Client: My target is the phage tail assembly chaperone protein from Tepidimonas, or perhaps one domain of it. Proteins of this family help phage tails assemble. The starting binder is a nanobody of 122 residues.
Target sequence: MDQQPATMAPQTVRVQLSSPIEINGAKVGYITMREPVWDDIIAARRNRTADEAERDVLLFASLTETPPEVIRRLPLRDVKRLQKAFDELSGEDFLP
Starting binder sequence: QVQLQESGGGLVQAGGSLRLSCAASGTIRRISLIGWYRQAPGKERELVAGIIGDVYTDYADSVKGRFTISRDNAKNTVYLQMNSLKPEDTAVYYCAVRGVLWFSSGGGSDYWGQGTQVTVSS

The two are predicted to dock like this:
Amino acid sequence: MDQQPATMAPQTVRVQLSSPIEINGAKVGYITMREPVWDDIIAARRNRTADEAERDVLLFASLTETPPEVIRRLPLRDVKRLQKAFDELSGEDFLP
Amino acid sequence: QVQLQESGGGLVQAGGSLRLSCAASGTIRRISLIGWYRQAPGKERELVAGIIGDVYTDYADSVKGRFTISRDNAKNTVYLQMNSLKPEDTAVYYCAVRGVLWFSSGGGSDYWGQGTQVTVSS
């Protein structure tokens, strides 16, 4: 089989942080985001008690396996990096 | 660039029906929320019905069972079938294509139609 690449989208993206953060007592310089699936998008919408910003926080927290309070305290430039990783992992799939 | 053109609004008596159409042009990501919002005078704009990728539909509680959203891929058109209309449904209805993430800095992925008036008389 051709080793290159029948499935092109990466399954995870390593998100480099502008400065290290502490997760569970350990300092880390990056967090890893997994590929979102439809259930992730649906779960974010289903949470009707959270406002839109909190829904994004919870979605990122789930995709990166990082506590929501850590996500809430990220510098905005790192939030932008999470957004970019999400867009990359979601692919360029468009409606006809 | 996405352009949205609504049609189908108008004046109807309570209990009647209307079908709104939203013809879209341009390229839309599959995970976008495509939907209908409404704004009555003095009120905030609210989501009425939305669809994501032909997988997920969402309705405001006030319209469940009366309104149905659907999409025709061949025509790149989203419909809102509005049945059993009530005076409370009177509003300007807007078609929108929105990104999933609220924190979309520099995304600029939200597009709105100009709106169509729906007036339900008693």
What does the site look like?

Consultant: Everything said here about structure and binding is computed, not measured. Numbering simply counts along each chain, not by an antibody scheme. The target offers an oily surface on its helices, including Trp38, Ile41, Phe60, Val79 and Phe86. Charged residues surround it: Arg45, Arg48, Glu52 and Asp56. Beside it runs the target's tail, Asp93 to Pro96. In the model, the binder's CDR1 lies along that tail and reaches Trp38, CDR2 covers Trp38 and the arginines, and CDR3 spans Glu52 to Phe86.

Client: The first trial is Arg98Glu/Leu101Met, both in CDR3. The binder's Arg98 forms a salt bridge with the target's Glu52, and Leu101 sits against Asp56, Phe60, Gln83 and Phe86. Does the variant bind more tightly than the working design?

Consultant: No, less tightly, by prediction, so the working design stays as it is. Glu98 now pairs with the target's Arg45, while Met101 keeps its neighbors and adds Leu59. Placing a negative charge near Glu52 may be costly, but the two edits can't be separated.

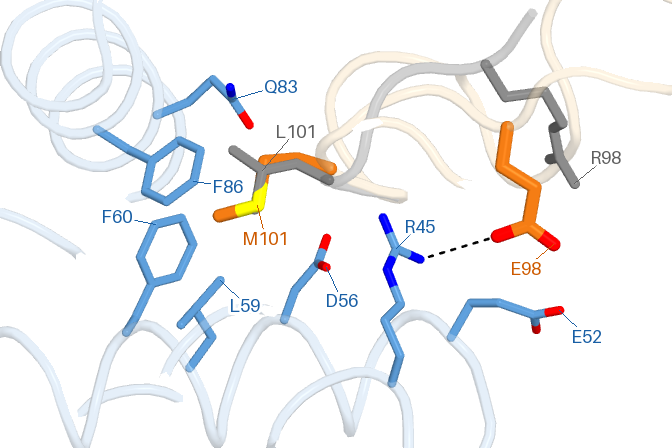
Arg98Glu and Leu101Met beside target residues Arg45, Glu52, Phe60 and Phe86, with the old side chains gray, the new ones orange and the target's residues blue. Only one of the repeated predictions is pictured each time, with dashes for its possible hydrogen bonds; a bond that most other predictions lack is treated as absent in the text.

Client: Next is Asp58Asn/Ser104Asn. Asp58, in CDR2, has a salt bridge with the target's Arg48; Ser104, in CDR3, only brushes Gln83. Does this do anything to binding?

Consultant: Not really; it's predicted to be neutral, and nothing is carried forward. Asn58 has only a faint contact with Arg48, and Asn104 touches Gln83 as lightly as before. The lost salt bridge was probably worth little, as charge pairs exposed to water often are.

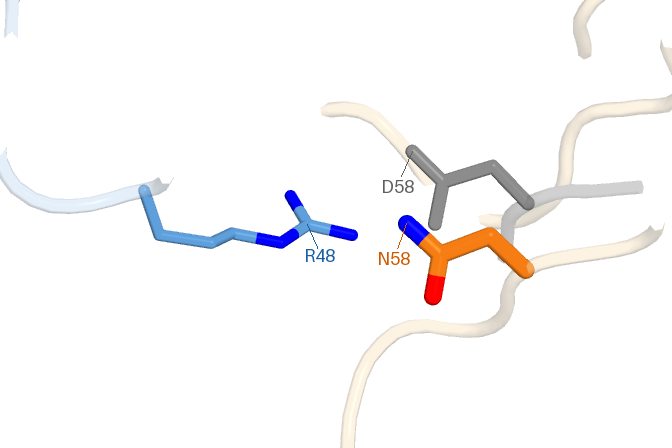
Asp58Asn beside the target's Arg48.

Client: I'm tempted to drop Tyr59Gly/Phe103His from the panel. Tyr59 grazes the target's Arg48, while Phe103 packs against Asp56 and Val79 and its backbone hydrogen-bonds to Asp56. Would I miss a better binder?

Consultant: No, drop it; binding is predicted to decline sharply, and the working design is unchanged. The model no longer settles on a reliable arrangement, so the new contacts can't be read. Losing two large aromatic side chains is a likely reason, though not which one matters more.

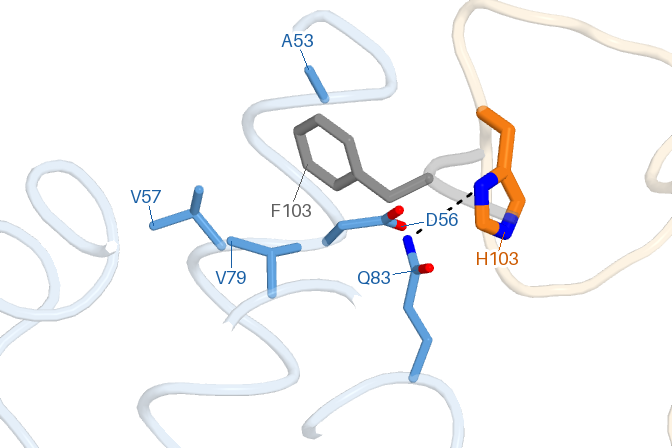
Phe103His near target residues Ala53, Asp56, Val79 and Gln83.

Client: Then Tyr56His/Gly99Ser. Tyr56, in CDR2, packs on the target's Ile42 and Arg45; Gly99, in CDR3, lightly touches Arg45. Does the variant bind more tightly?

Consultant: No, just as tightly, according to the predictions, so the working design stands. His56 keeps Ile42 but loses Arg45, and Ser99 makes no lasting contact. Elsewhere, the binder's Ile31 picks up Ile41 and Ser90, which may offset the loss.

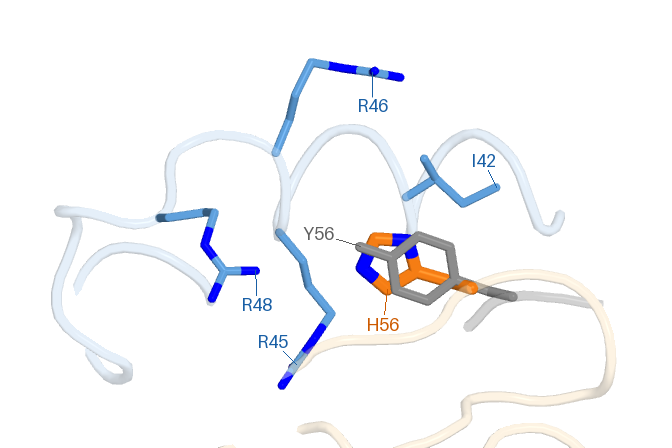
Tyr56His beside target residues Ile42, Arg45, Arg46 and Arg48.

Client: What about Arg29Lys/Gly53Ala? Arg29, in CDR1, packs on the target's Phe94, and its side chain hydrogen-bonds to the backbone of Gly91. Gly53, in CDR2, hardly meets Trp38. Does this affect binding at all?

Consultant: Yes, it's predicted to strengthen it, and both edits join the working design. Lys29 stays on Phe94 but gives up the hydrogen bond. Ala53 now packs on Trp38, and that small oily addition may help, though the trial doesn't isolate it.

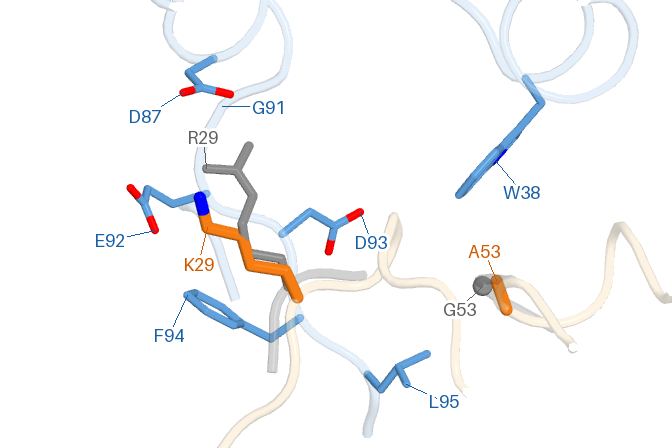
Arg29Lys and Gly53Ala near target residues Trp38, Gly91, Glu92 and Phe94.

Client: Should I drop Arg30Val/Leu33Glu, both in CDR1? Arg30 packs on the target's Trp38, Asp93, Phe94 and Leu95, with a salt bridge and a backbone-to-backbone hydrogen bond to Asp93. Leu33 just reaches Arg45. Is there a better binder to miss?

Consultant: No, drop it; a large decline is predicted, and neither edit is kept. No dependable binding arrangement emerges, so there are no new contacts to interpret. Swapping oily Leu33 for a charged residue is one plausible cause, but the pairing hides each edit's share.

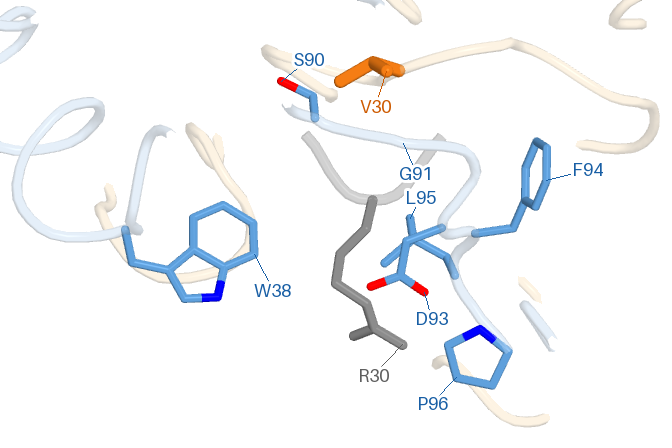
Arg30Val, with the variant laid onto the earlier design's pose, near target residues Trp38, Asp93, Phe94 and Leu95.

Client: Ile52Val/Ala53Val changes two CDR2 residues that both pack on the target's Trp38. Does it bind more tightly than the working design?

Consultant: No, less tightly, by prediction, so Ile52 and Ala53 remain. Val52 still meets Trp38, but Val53 contacts Leu95 instead. Weaker cover over Trp38's large aromatic surface may explain the drop.

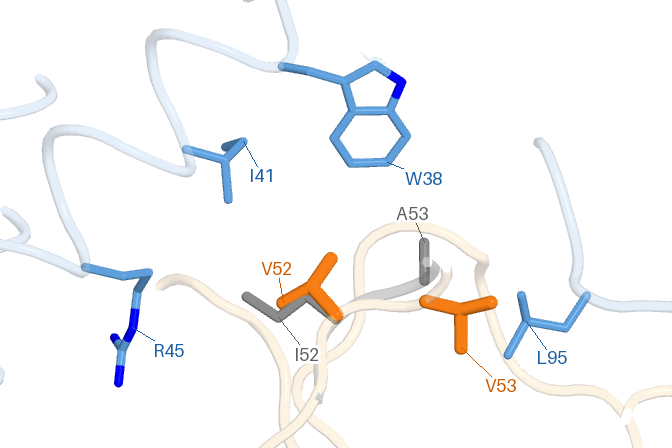
Ile52Val and Ala53Val beside target residues Trp38, Ile41, Arg45 and Leu95.

Client: Now Ile31Leu/Phe103Leu. Ile31, in CDR1, packs on the target's Trp38 and Phe86. Phe103 packs on Ala53, Asp56 and Val79, with its backbone hydrogen bond to Asp56. Does this do anything?

Consultant: Not really; the prediction is neutral, and the working design keeps Ile31 and Phe103. Leu31 adds Ile41. Leu103 packs only on Asp56, though its backbone now bonds to both Asp56 and Gln83. These gains may balance the lost aromatic packing.

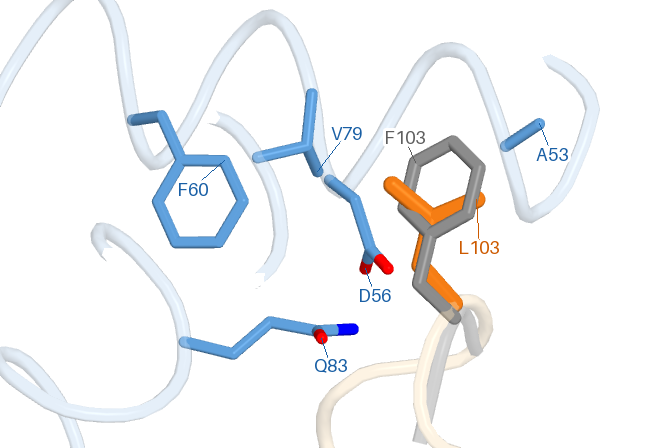
Phe103Leu near target residues Ala53, Asp56, Val79 and Gln83.

Client: I could skip Arg30Ile/Asp58Glu. Arg30 has the tail contacts and Asp93 salt bridge we discussed, and Asp58 pairs with the target's Arg48. Would skipping it cost me a better binder?

Consultant: Yes, keep it; it's predicted to bind better, and both edits are carried forward. Ile30 loses the salt bridge but keeps all the packing and the backbone bond to Asp93. Glu58 pairs with Arg45 rather than Arg48. An oily side chain may suit Trp38 and Leu95 better than a charged one, but Glu58 could share the credit.

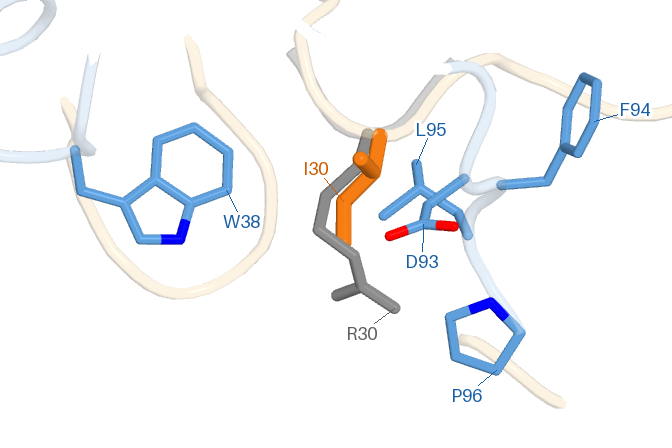
Arg30Ile beside target residues Trp38, Asp93, Phe94 and Leu95.

Client: Next, Tyr59Glu/Leu101Arg. Tyr59 still only skims the target's Arg48, and Leu101 still packs on Asp56, Phe60, Gln83 and Phe86. Does the variant bind more tightly?

Consultant: No, far less tightly, the predictions say, and the working design holds. Glu59 has no stable contact. Arg101 gains a salt bridge with Asp87 but loses its packing on Asp56, and the binder's Val100 loses Phe86. Lys29 does gain a salt bridge with Glu92. A charge set among oily residues is the likeliest problem.

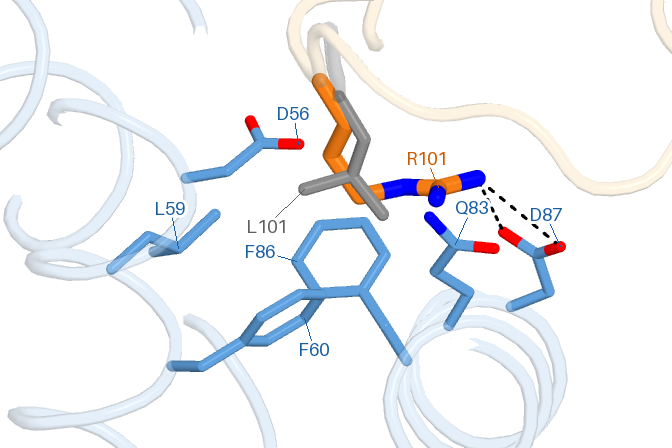
Leu101Arg near target residues Asp56, Phe60, Phe86 and Asp87.

Client: Ile30Arg/Gly106Asp restores the arginine at 30. Ile30 packs on the target's Trp38, Asp93, Phe94 and Leu95, while Gly106, in CDR3, has no steady contact. Any effect on binding?

Consultant: Not really; it's predicted to be neutral, and the working design retains Ile30 and Gly106. Arg30 keeps the packing and regains its salt bridge with Asp93, while Asp106 forms one with Lys80. The cost of stripping water from charged groups may cancel what those pairs offer.

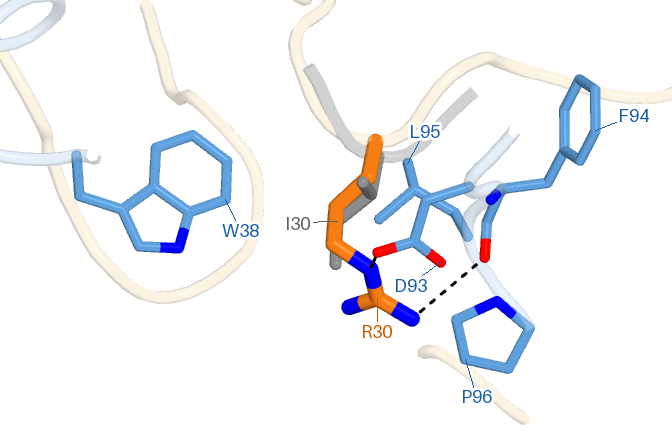
Ile30Arg beside target residues Trp38, Asp93, Phe94 and Leu95.

Client: I'm inclined to cut Ile52Glu/Ala53Ser. Both old residues pack on the target's Trp38. Would I lose a better binder?

Consultant: No, cut it; binding is predicted to fall steeply, and the working design is untouched. The model finds no arrangement worth trusting, so contacts can't be compared. A charged Glu52 facing Trp38 is a probable cause, with Ser53's part unknown.

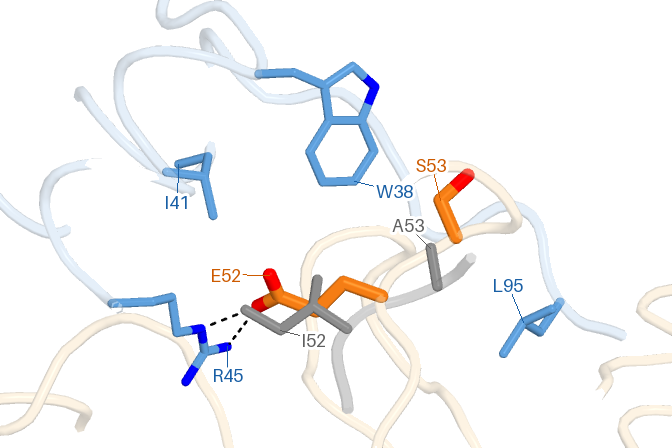
Ile52Glu and Ala53Ser near target residues Trp38, Ile41, Arg45 and Leu95.

Client: Leu101Lys/Trp102His alters neighbors in CDR3. Leu101 has its usual oily contacts; Trp102 packs on the target's Glu52 and Ala53, and its backbone bonds to Asp56. Is binding tighter?

Consultant: No, it's predicted to be much weaker, so neither edit is adopted. Lys101 keeps only a backbone bond to Asp56, and His102 merely grazes Asp56, Val79 and Gln83. Val100 gains Phe60 and a backbone bond to Gln83, but Phe103 loses its bond to Asp56 and Tyr56 loses Arg46. The pair gives up much oily and aromatic surface, which probably accounts for the fall.

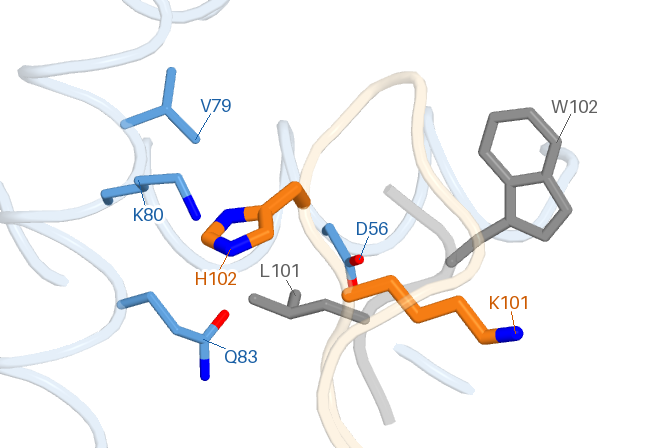
Leu101Lys and Trp102His, with the old binder laid onto the new pose, near target residues Asp56, Val79, Lys80 and Gln83.

Client: Does Ile30Leu/Leu101Phe do anything? Ile30 lies on the target's Trp38 and tail, and Leu101 on Asp56, Phe60, Gln83 and Phe86.

Consultant: Not really; binding is predicted to stay about the same, and the working design isn't updated. Leu30 loses Leu95 but keeps the rest. Phe101 holds every old contact and adds Leu59, and the binder's Arg98 again pairs with Glu52. The contacts don't show why these additions bring no benefit.

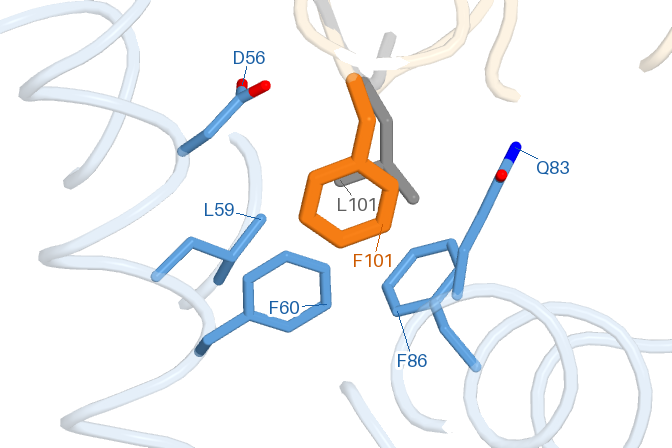
Leu101Phe beside target residues Asp56, Leu59, Phe60 and Phe86.

Client: I might leave out Ile31Leu/Ala53Leu. In the working design, both old residues pack on the target's Trp38. Would I be missing a better binder?

Consultant: No, leave it out; binding is predicted to decline, and Ile31 and Ala53 stay. Leu31 adds Phe86, Leu53 remains on Trp38, and Lys29 gains a salt bridge with Glu92. But the binder's Val55 loses Ile42, Arg71 loses Leu95 and Asn73 loses Pro96. The bulkier Leu53 may disturb the fit nearby.

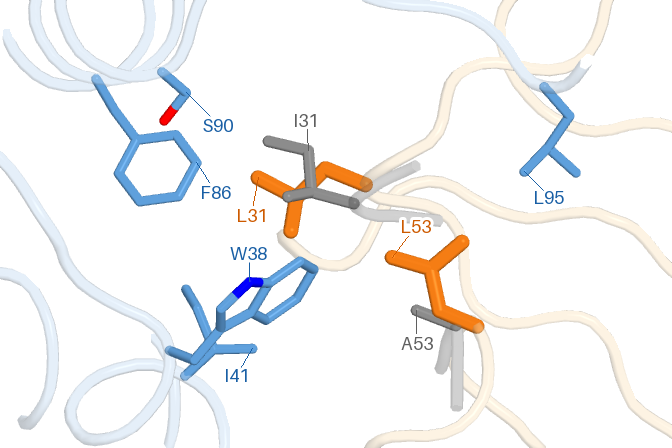
Ile31Leu and Ala53Leu near target residues Trp38, Ile41, Phe86 and Leu95.

Client: Then Ile30Leu/Ile31Leu, side by side in CDR1. Ile30 contacts the target's Trp38, Asp93, Phe94 and Leu95; Ile31 contacts Trp38. Does the pair bind more tightly?

Consultant: Yes, more tightly, by prediction, and both leucines enter the working design. Leu30 gives up Leu95 but keeps its backbone bond to Asp93. Leu31 adds Phe86, and Lys29 gains a salt bridge with Glu92. The wider oily contact at 31 may contribute, though the trial credits only the pair.

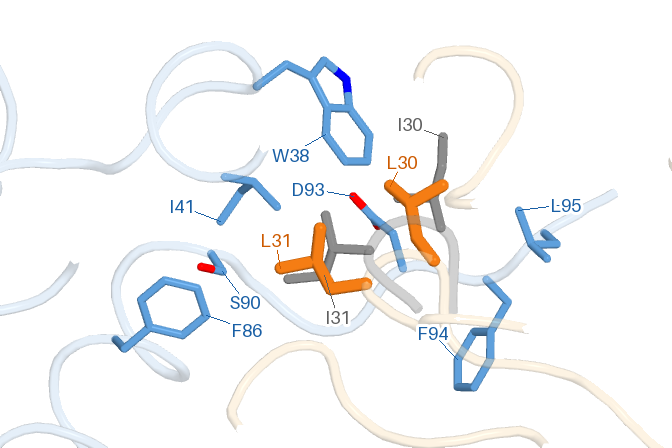
Ile30Leu and Ile31Leu beside target residues Trp38, Phe86, Asp93 and Phe94.

Client: What does Ile28Leu/Leu101Gln do? Ile28, in CDR1, packs on the target's Leu95 and shares a backbone-to-backbone hydrogen bond with it. Leu101 keeps its familiar contacts. Is binding affected?

Consultant: Yes, it's predicted to be much weaker, so the working design keeps both old residues. Leu28 repeats Ile28's contacts. Gln101 even adds Leu59 and a hydrogen bond to Gln83, but Arg71 and Asn73 lose contacts with Pro96, and Val100 loses Phe86. A polar side chain among oily neighbors is the likelier fault.

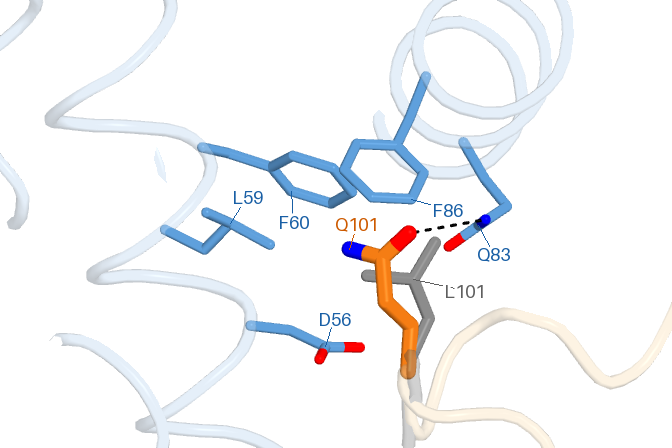
Leu101Gln near target residues Asp56, Leu59, Phe60, Gln83 and Phe86.

Client: Should I drop Leu33Ile/Ser104Lys? Leu33 barely meets the target's Arg45, and Ser104 has a slight touch on Gln83. Would a better binder go with it?

Consultant: No, drop it; it's predicted to bind about the same, and neither edit is taken up. Ile33 packs more fully on Arg45, Lys104 touches Gln83 no better than serine did, and Phe103 gains a backbone bond to Gln83. Perhaps contacts at this edge add little.

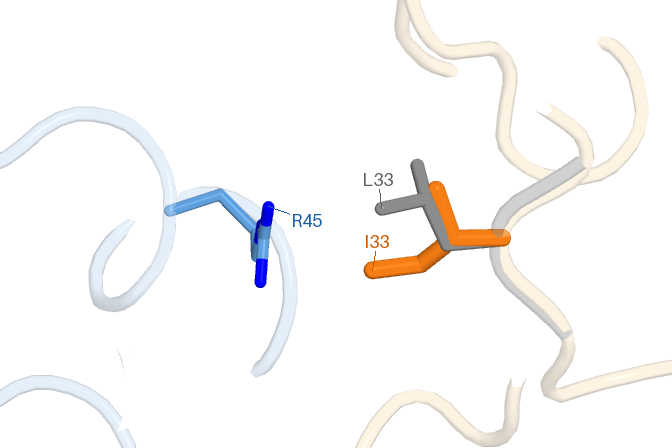
Leu33Ile beside the target's Arg45.

Client: With the trials finished, which design leads?

Consultant: The one carrying Arg29Lys, Arg30Leu, Ile31Leu, Gly53Ala and Asp58Glu. It's predicted to bind far better than the starting binder.
Final binder sequence: QVQLQESGGGLVQAGGSLRLSCAASGTIKLLSLIGWYRQAPGKERELVAGIIADVYTEYADSVKGRFTISRDNAKNTVYLQMNSLKPEDTAVYYCAVRGVLWFSSGGGSDYWGQGTQVTVSS

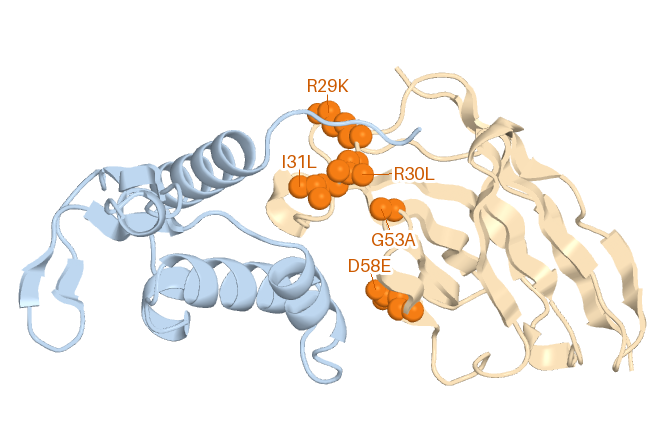
The whole final complex, with the target pale blue, the binder pale orange and the side chains that differ from the start shown as orange spheres.

Client: So what does this target want from a binder?

Consultant: The predictions favor oily side chains over the helices. Position 101 matters most clearly: leucine serves well and phenylalanine is tolerated, but every pair that put arginine, lysine or glutamine there was predicted to fall sharply. Keep Trp102 and Phe103 beside it. Histidine appeared in a failing pair at each, though leucine at 103 was tolerated.

Over Trp38, keep Ile52 with a small Ala53; valine or leucine at 53 came with a predicted loss of binding, and glutamate at 52 with a much larger predicted loss. Leucine suits 30 and 31, but arginine at 30 is also workable, and leucine at 31 did well only in some pairings. Along the tail, Ile28 and Lys29 meet Leu95, Phe94 and Glu92.

Charge belongs at the rim: an acid at 58 facing Arg45 or Arg48 is expected to be helpful at most, since asparagine there was predicted to cost nothing. Arginine at 98 looks safer than glutamate near Glu52. Above all, avoid placing charged or polar groups against the oily center, and don't expect an extra salt bridge to make up for it. Because the edits came in pairs, these remain leanings to test one change at a time.